The binder covers a patch of loop, strand and helix on a winged helix-turn-helix transcriptional regulator from Bacteroidales, where exposed hydrophobic side chains lie beside a glycine-rich loop and charged residues. The binder is a nanobody, and both chains are numbered sequentially, without an antibody numbering scheme. All structures and changes in binding described here come from computational prediction, not from experiment.

Target sequence: MRTEPKPNQNRTKTEQKNQIIDLIRTNVLITRIELAKQLGLHESSVQRRLDALVREGRLHHIGPTNGGSWEVIE

Starting nanobody: QVQLQESGGGLVQAGGSLRLSCAASGTGSIFIVMGWYRQAPGKERELVAGIYSSGNPRYADSVKSRFTISRDNAKNTVYLQMNSLKPEDTAVYYCAAIDSRNPDELYWGQGTQVTVSS

The predicted pose of the binder on its target:
């Protein structure tokens, strides 16, 4: 009768950003492709969230523009 | 081609210490993040610690204060100092790295066994 929401169902952009932060905290070697896979999001959506997080000063991008890694700014 | 070679695993009594090393090779490679995962029998592989090329480390909660990760960028080598070891730290420890030249791939070593007896 009672069901849990599916992943990414009714998620806001803010919730997606927080999920990205949490995934990177638990796995600092996570790639953008793996982020997309675990979140059930298109890679372009993940990239837009990563870019926003960098602009907001919550992530620091390391490496080439077409990928790389992200460090959470605490 | 990137190759990662671990060393330093072994058998140790609870409360003891071990130091793992992992040397990474690859012509023209810059390893933007390196780290250690572990996998105990019947469990999923999990992050233990990672370190960015800047030297900034990150740790799993279960190993904070007991383990220290460090790297020597000139040697492309990452180290894991494991202190106050517990039987639950028993696992195969895998070195992993992201090379800037192939940034969507995670490279893995062959693994080194760490066994902590009570």
């Amino acid at each position: 009768m009672r069901t849990e929401p599916k992943p990414n169902q009714n998620r806001t952009k803010t919730e997606q950003k927080n999920q990205i932060i949490d995934l990177i905290r638990t796995n600092v070697l996570i790639t953008r492709i793996e982020l997309a896979k675990q979140l059930g999001l298109h890679e372009s959506s993940v990239q837009r969230r990563l870019d926003a997080l960098v602009r907001e000063g919550r992530l620091h991008h390391i490496g080439p523009t077409n990928g790389g890694s992200w460090e959470v700014i605490e | 081609q990137v190759q990662l070679q671990e060393s330093g695993g072994g058998l140790v009594q609870a409360g003891g210490s071990l130091r793992l090393s992992c040397a990474a090779s690859g012509t023209g490679s810059i390893f933007i993040v390196m780290g250690w995962y572990r996998q105990a029998p019947g469990k999923e592989r999990e992050l233990v610690a990672g370190i960015y090329s800047s030297g900034n480390p990150r740790y799993a909660d279960s190993v904070k204060s007991r383990f220290t990760i460090s790297r020597d960028n000139a040697k492309n080598t990452v180290y894991l100092q494991m202190n106050s070891l517990k039987p639950e730290d028993t696992a195969v420890y895998y070195c992993a790295a992201i090379d800037s030249r192939n940034p969507d791939e995670l490279y893995w070593g062959q693994g080194t066994q760490v066994t902590v007896s009570s």

In the starting model, binder V33, I98 and L106 gather around target L29, together with framework Y37, which also hydrogen-bonds to target N27. CDR2 faces the target strand bearing W70 and E71, while CDR3 reaches target R32. Each mutant is made from, and compared with, the best design so far.

S100N/L106D ranks far worse than the starting design. Both edits lie in CDR3, where S100 only grazes target P64 and L106 rests against target L29. The mutant cannot be placed reliably on the target. A carboxylate beside a leucine is a plausible liability, although its effect cannot be separated from that of S100N.

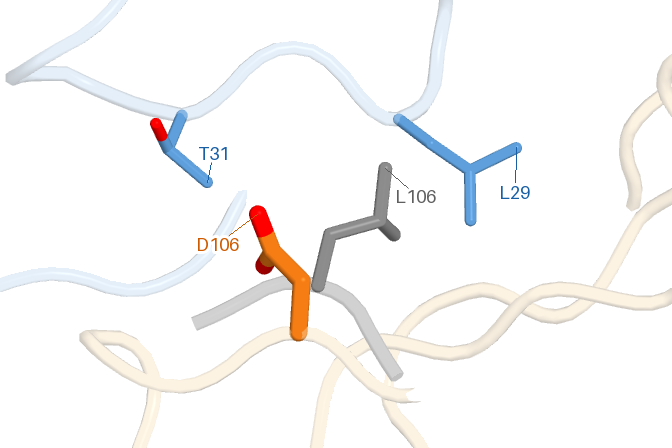
L106D near target L29 and T31, laid onto the earlier design's pose, with the old side chain gray, the new one orange and target residues blue. In every panel, a dashed line is a polar contact in that particular model; the discussion ignores those that don't recur across predictions.

I32P/Y52H scores below the starting design. In CDR1, I32 lies against target I62, G63, G68 and S69. In CDR2, Y52 contacts target V28, I62, W70 and E71 and hydrogen-bonds to the W70 backbone. The mutant's binding mode is uncertain. Histidine may be too short to replace the tyrosine, but the proline could also contribute.

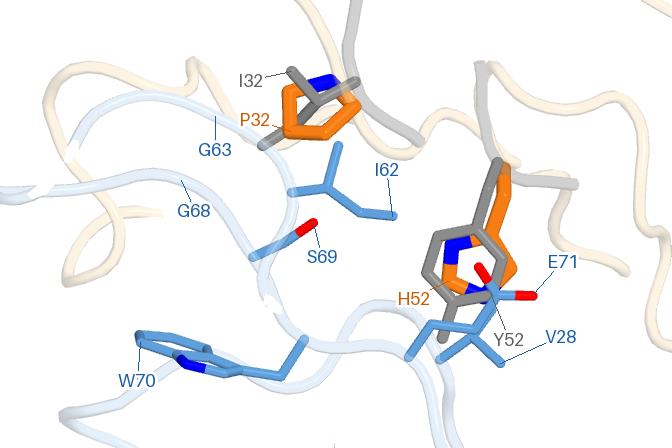
I32P/Y52H with target V28, I62, S69, W70 and E71.

For Y52A/S100H, predicted binding is much weaker. Alanine removes both the ring that covers target I62 and W70 and the hydroxyl available to the target backbone, while histidine adds bulk near target P64. No dependable complex emerges. Loss of the tyrosine is the likelier cause, given how little binder S100 touches.

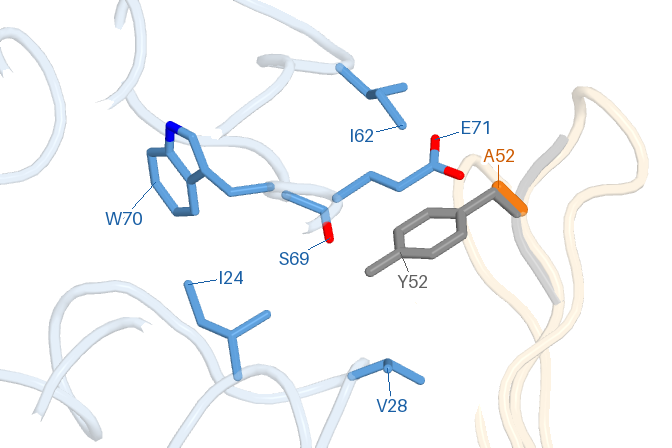
Y52A superposed on the earlier pose, with target V28, I62, W70 and E71.

V33I/S100E scores above the starting design and becomes the best design so far. In CDR1, the larger isoleucine keeps valine's contact with target L29 and extends to V28 and S69. In CDR3, E100 settles against target P64 and forms a main-chain hydrogen bond with the backbone of target G68, with no salt bridge involved. Binder I32 loses contact with target G63 and G68, and binder N56 stops packing against target E71. Better hydrophobic filling, a better anchored CDR3, or both may outweigh these losses.

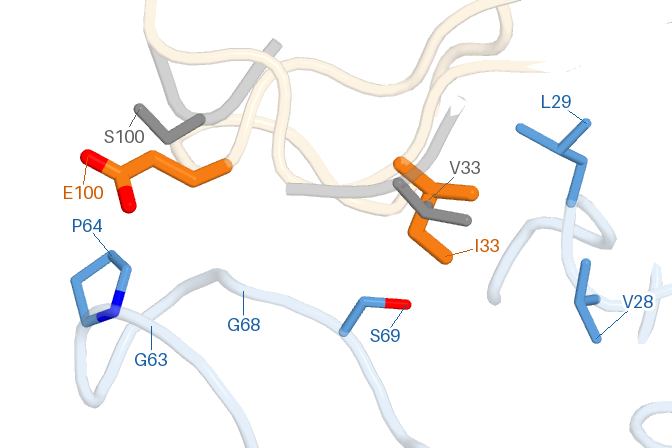
V33I/S100E with target V28, L29, P64, G68 and S69.

The predicted effect of P57T/P103Q is negative. Neither proline nor threonine at CDR2 position 57 makes lasting contact with the target. In the best design so far, P103 of CDR3 touches target G67 and shares a backbone hydrogen bond with target R32. Glutamine keeps G67 and reaches target W70 but lacks that bond, which may explain the decline.

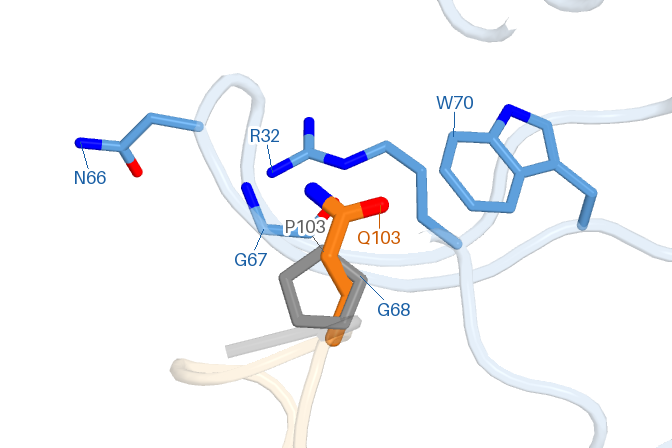
P103Q with target R32, G67 and W70.

I32P/N56S ranks far better, and both edits are carried forward alongside V33I/S100E. Proline retains the CDR1 contacts with target I62 and S69 and adds G68, while serine in CDR2 keeps asparagine's hydrogen bond to target E71. Further away, binder P103 now leans on target R32 and binder D104 hydrogen-bonds to the backbone of target I33, although binder I33 loses target S69. A stiffer CDR1 or a shorter side chain at 56 may seat the whole nanobody better, but neither edit is isolated. The result suggests that Y52H was the liability in I32P/Y52H.

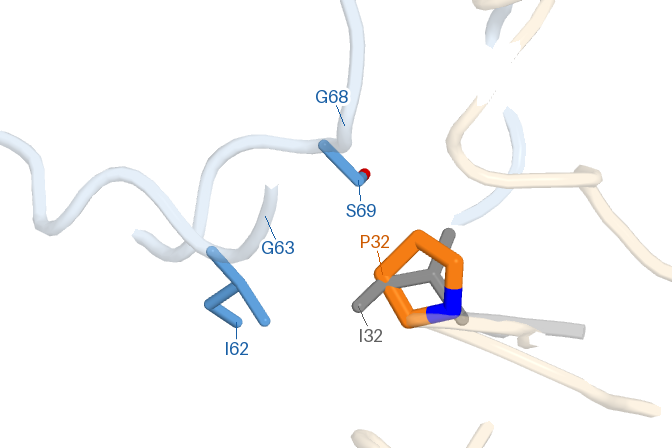
I32P with target I62, G63, G68 and S69.

G28S/P103N scores far below the new best design so far. G28 in CDR1 has no persistent partner, whereas binder P103 fits against target R32, G67 and W70. The prediction does not settle on a bound arrangement. A polar amide may suit this niche poorly, or the loss of glycine may distort CDR1.

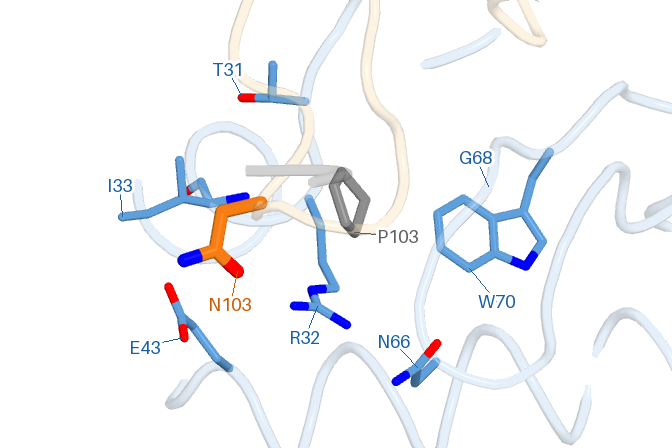
P103N laid onto the earlier pose, with target R32, G68 and W70.

With S56K/P103L, predicted binding is much weaker. Lysine turns the hydrogen bond to target E71 into a salt bridge, and leucine keeps the proline's contacts while adding target G68. Binder I33 and L106 also gain target S69 and T31, respectively. However, binder P32 lifts off target I62 and S69, and binder Y52 loses its bond to the target W70 backbone. The larger side chains appear to gain local contacts at the expense of the fit along the strands.

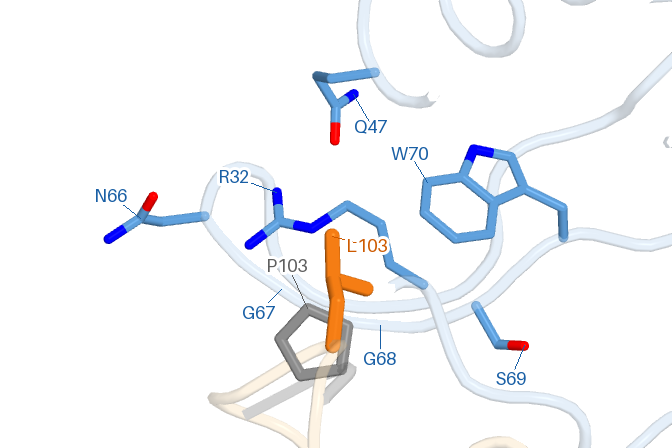
P103L with target R32, G67, G68 and W70.

Y52E/S53F has a strongly negative predicted effect. These CDR2 edits replace the ring lying on target I62, W70 and E71 with an acid, and put a new ring at a position that only brushes I62. Without a trustworthy model of the complex, repulsion from target E71 and crowding by phenylalanine both remain possible.

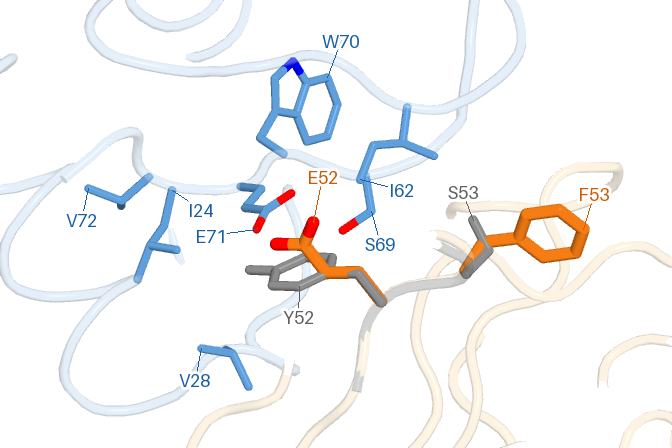
Y52E/S53F superposed on the earlier pose, with target I62, W70 and E71.

P32Q/A97Y ranks far worse. Glutamine removes the rigid ring that meets target I62, G68 and S69, and tyrosine greatly enlarges a residue at the base of CDR3 that scarcely reaches target L29. The new contacts cannot be assigned, but a looser CDR1 or a lack of room for tyrosine could be responsible.

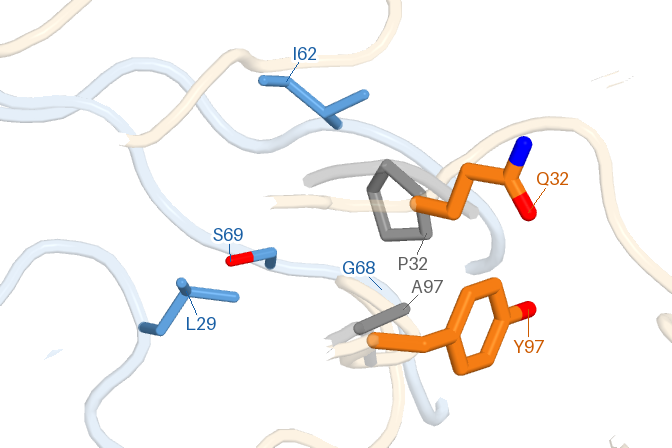
P32Q/A97Y laid onto the earlier pose, with target L29, I62, G68 and S69.

P103G/E105D scores far below the best design so far. Glycine strips away the ring that sits against target R32, G67 and W70, and aspartate shortens a CDR3 side chain in marginal contact with target T31. No reliable placement is found. Lost packing and added loop flexibility are reasonable suspects, although E105D may share the blame.

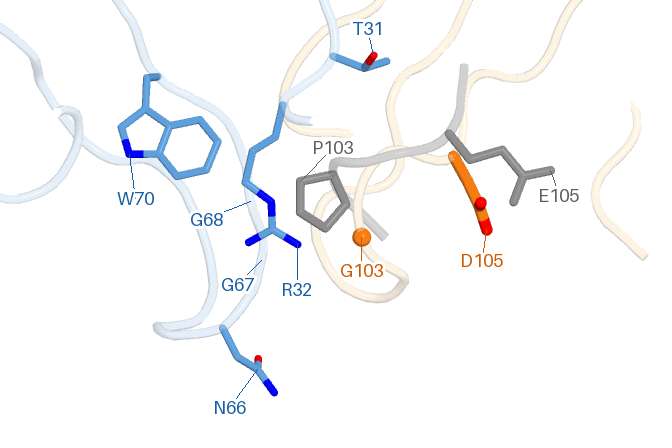
P103G/E105D on the earlier pose, with target T31, R32, G67 and W70.

Predicted binding is far weaker for D104W/L106D. Binder D104 forms a salt bridge with target R32 and a hydrogen bond to the backbone of target I33, while binder L106 covers target L29. The mutant's orientation is unresolved. Its chemistry seems mismatched at both sites, with a bulky aromatic facing the arginine and a charge facing the leucine.

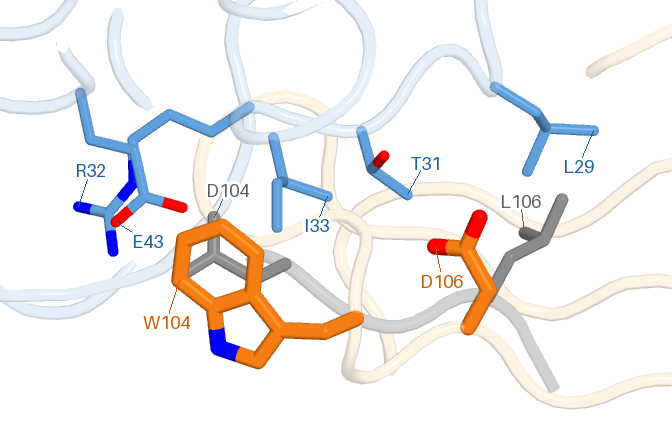
D104W/L106D on the earlier pose, with target L29, R32, I33 and E43.

S56K/D104I ranks much worse. Isoleucine still touches target I33 and removes an acid that lay close to target E43, but it gives up the R32 salt bridge and the bond to the I33 backbone. Binder K56 pairs with target E71 while binder R58 loses its own salt bridge there, so one ion pair merely replaces another. Binder P32 also loses target I62, and binder P103 its backbone bond to target R32. Any relief of repulsion appears too small to offset these changes.

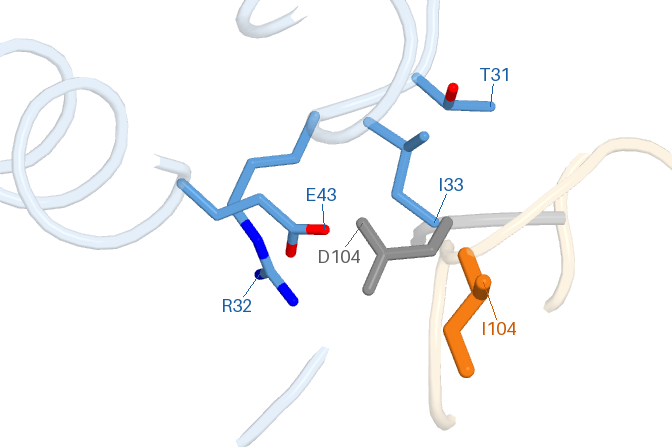
D104I with target T31, R32, I33 and E43.

S53T/P103A scores about level with the best design so far and is not carried forward. Threonine, like serine, only skims target I62. Alanine reproduces the proline's packing against target R32, G67 and W70, as well as its backbone bond to R32. The proline ring therefore seems dispensable here if a compact, nonpolar side chain takes its place.

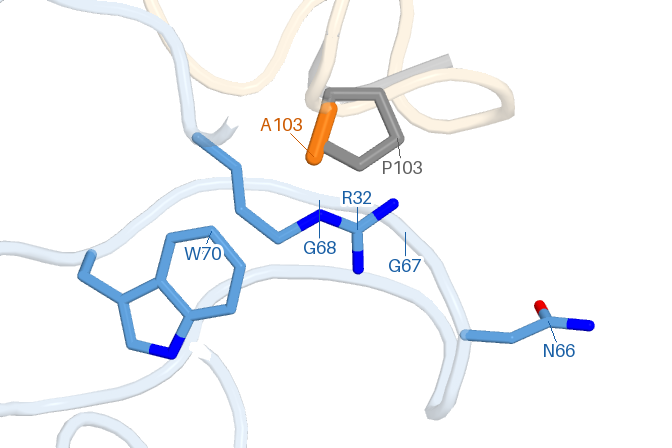
P103A with target R32, G67 and W70.

The predicted effect of S53V/R58I is strongly negative. In CDR2, R58 lies along target V28 and forms a salt bridge with target E71, which isoleucine cannot do. The mutant yields no convincing complex. Because the similarly shaped threonine is tolerated at binder position 53, loss of the arginine is the more probable cause.

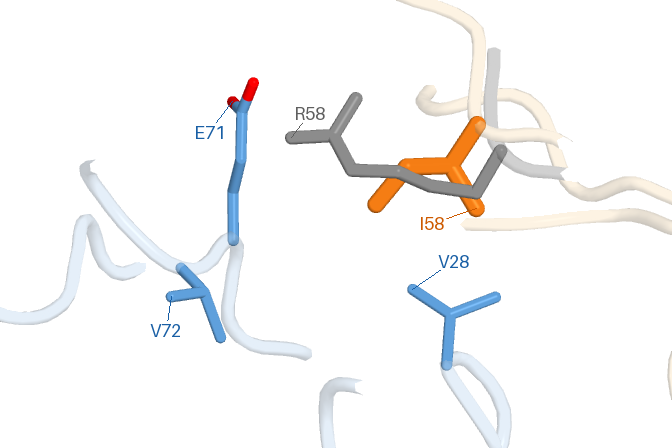
R58I with target V28, E71 and V72.

Y52T/S56G scores far below the best design so far. Threonine is unlikely to span target I62, W70 and E71 as tyrosine does, and glycine lacks the hydroxyl that serine offers to E71. The binding mode is uncertain, but both edits plausibly loosen the hold of CDR2 on this strand.

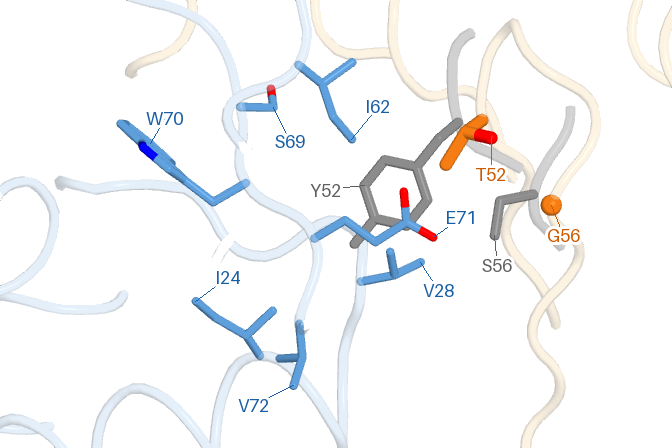
Y52T/S56G with target I62, W70 and E71.

For Y52F/S54G, predicted binding is much weaker. Phenylalanine preserves the packing against target I62, W70 and E71 but loses the hydrogen bond to the W70 backbone. Binder position 54, in CDR2, gives up a faint contact with E71. In CDR3, P103 loses its backbone bond to target R32 and its packing against R32 and W70. The tyrosine hydroxyl may thus help align the wider interface, although added flexibility from the glycine cannot be excluded.

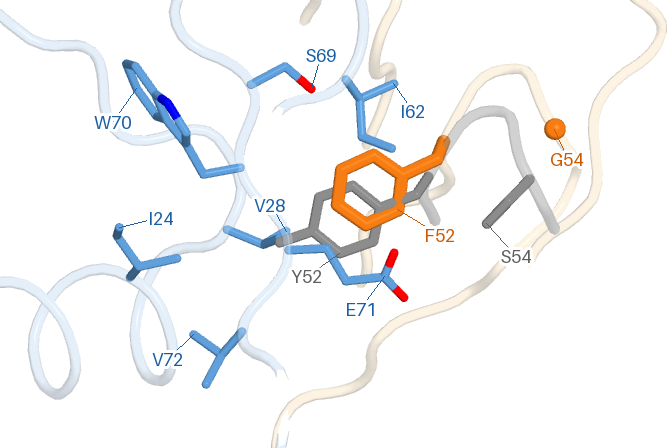
Y52F/S54G with target I62, S69, W70 and E71.

G35S/L106F ranks far worse. Both binder positions face target L29, which G35 of CDR1 hardly touches and L106 contacts directly. Each edit adds volume around the same leucine, so overcrowding is a possible explanation, but the modelled complex is too uncertain to show it.

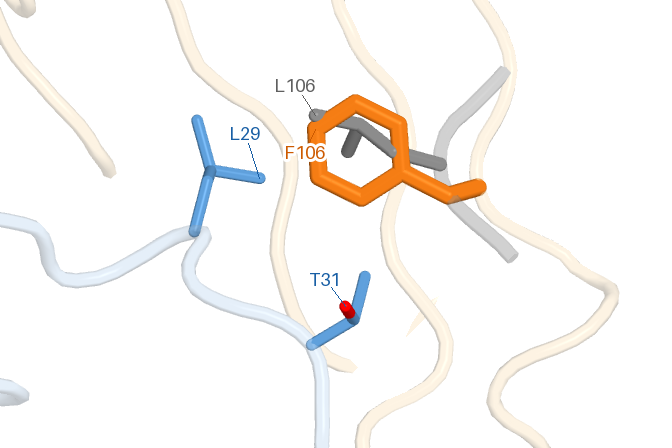
L106F superposed on the earlier pose, with target L29 and T31.

Y52H/E105Y has a large negative predicted effect. Histidine shortens the residue that reaches the target W70 backbone, and tyrosine introduces a large ring at the fringe of the site, near target T31. The mutant has no well-defined placement. The outcome agrees with the other replacements of binder Y52, though each comes with a second edit.

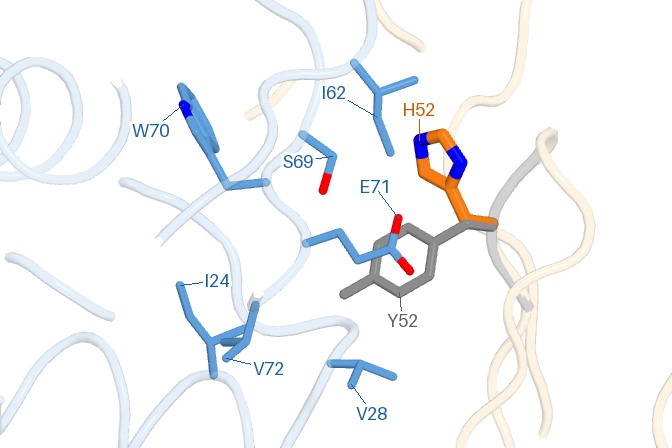
Y52H laid onto the earlier pose, with target I62, W70 and E71.

The best design overall is I32P/V33I/N56S/S100E, which ranks far better than the starting nanobody and has a confidently predicted interface.

Final sequence: QVQLQESGGGLVQAGGSLRLSCAASGTGSIFPIMGWYRQAPGKERELVAGIYSSGSPRYADSVKSRFTISRDNAKNTVYLQMNSLKPEDTAVYYCAAIDERNPDELYWGQGTQVTVSS

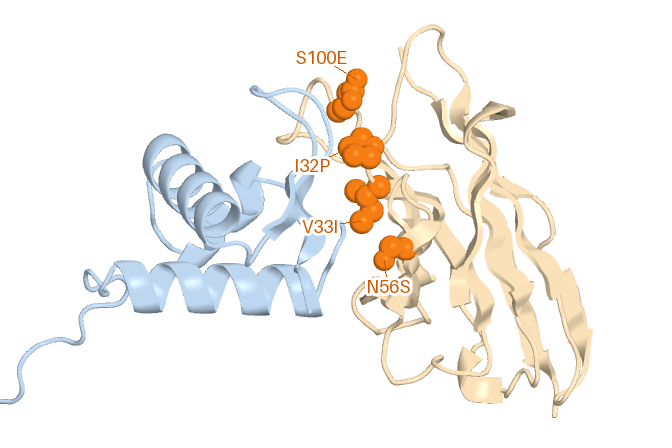
The whole final complex, with the target pale blue, the binder pale orange and side chains that differ from the start as orange spheres.

The predictions favor a binder that surrounds target V28 and L29 with closely fitted hydrophobic side chains, here binder I33, I98 and L106, supported by framework Y37 and L47 at target N27. Along the target strands, they favor tyrosine at binder position 52, offering both a ring and a hydroxyl for the W70 backbone, with a small hydrogen-bonding residue at 56 and arginine at 58 facing target E71. The target's glycine-rich loop is met by binder P32 and by the packing and main chain of binder E100. At target R32, the preferred arrangement is proline or alanine at binder position 103, followed by aspartate at 104.

Because the edits come in pairs, these individual preferences remain inferences. On that basis, the predictions argue against replacing binder Y52, removing the charge at 58 or 104, placing lysine at 56, using glycine or a larger or polar side chain at 103, and adding charge or aromatic bulk around target L29. They favor modest changes that preserve the hydrogen bonds to the target backbone over extra contacts gained at their expense.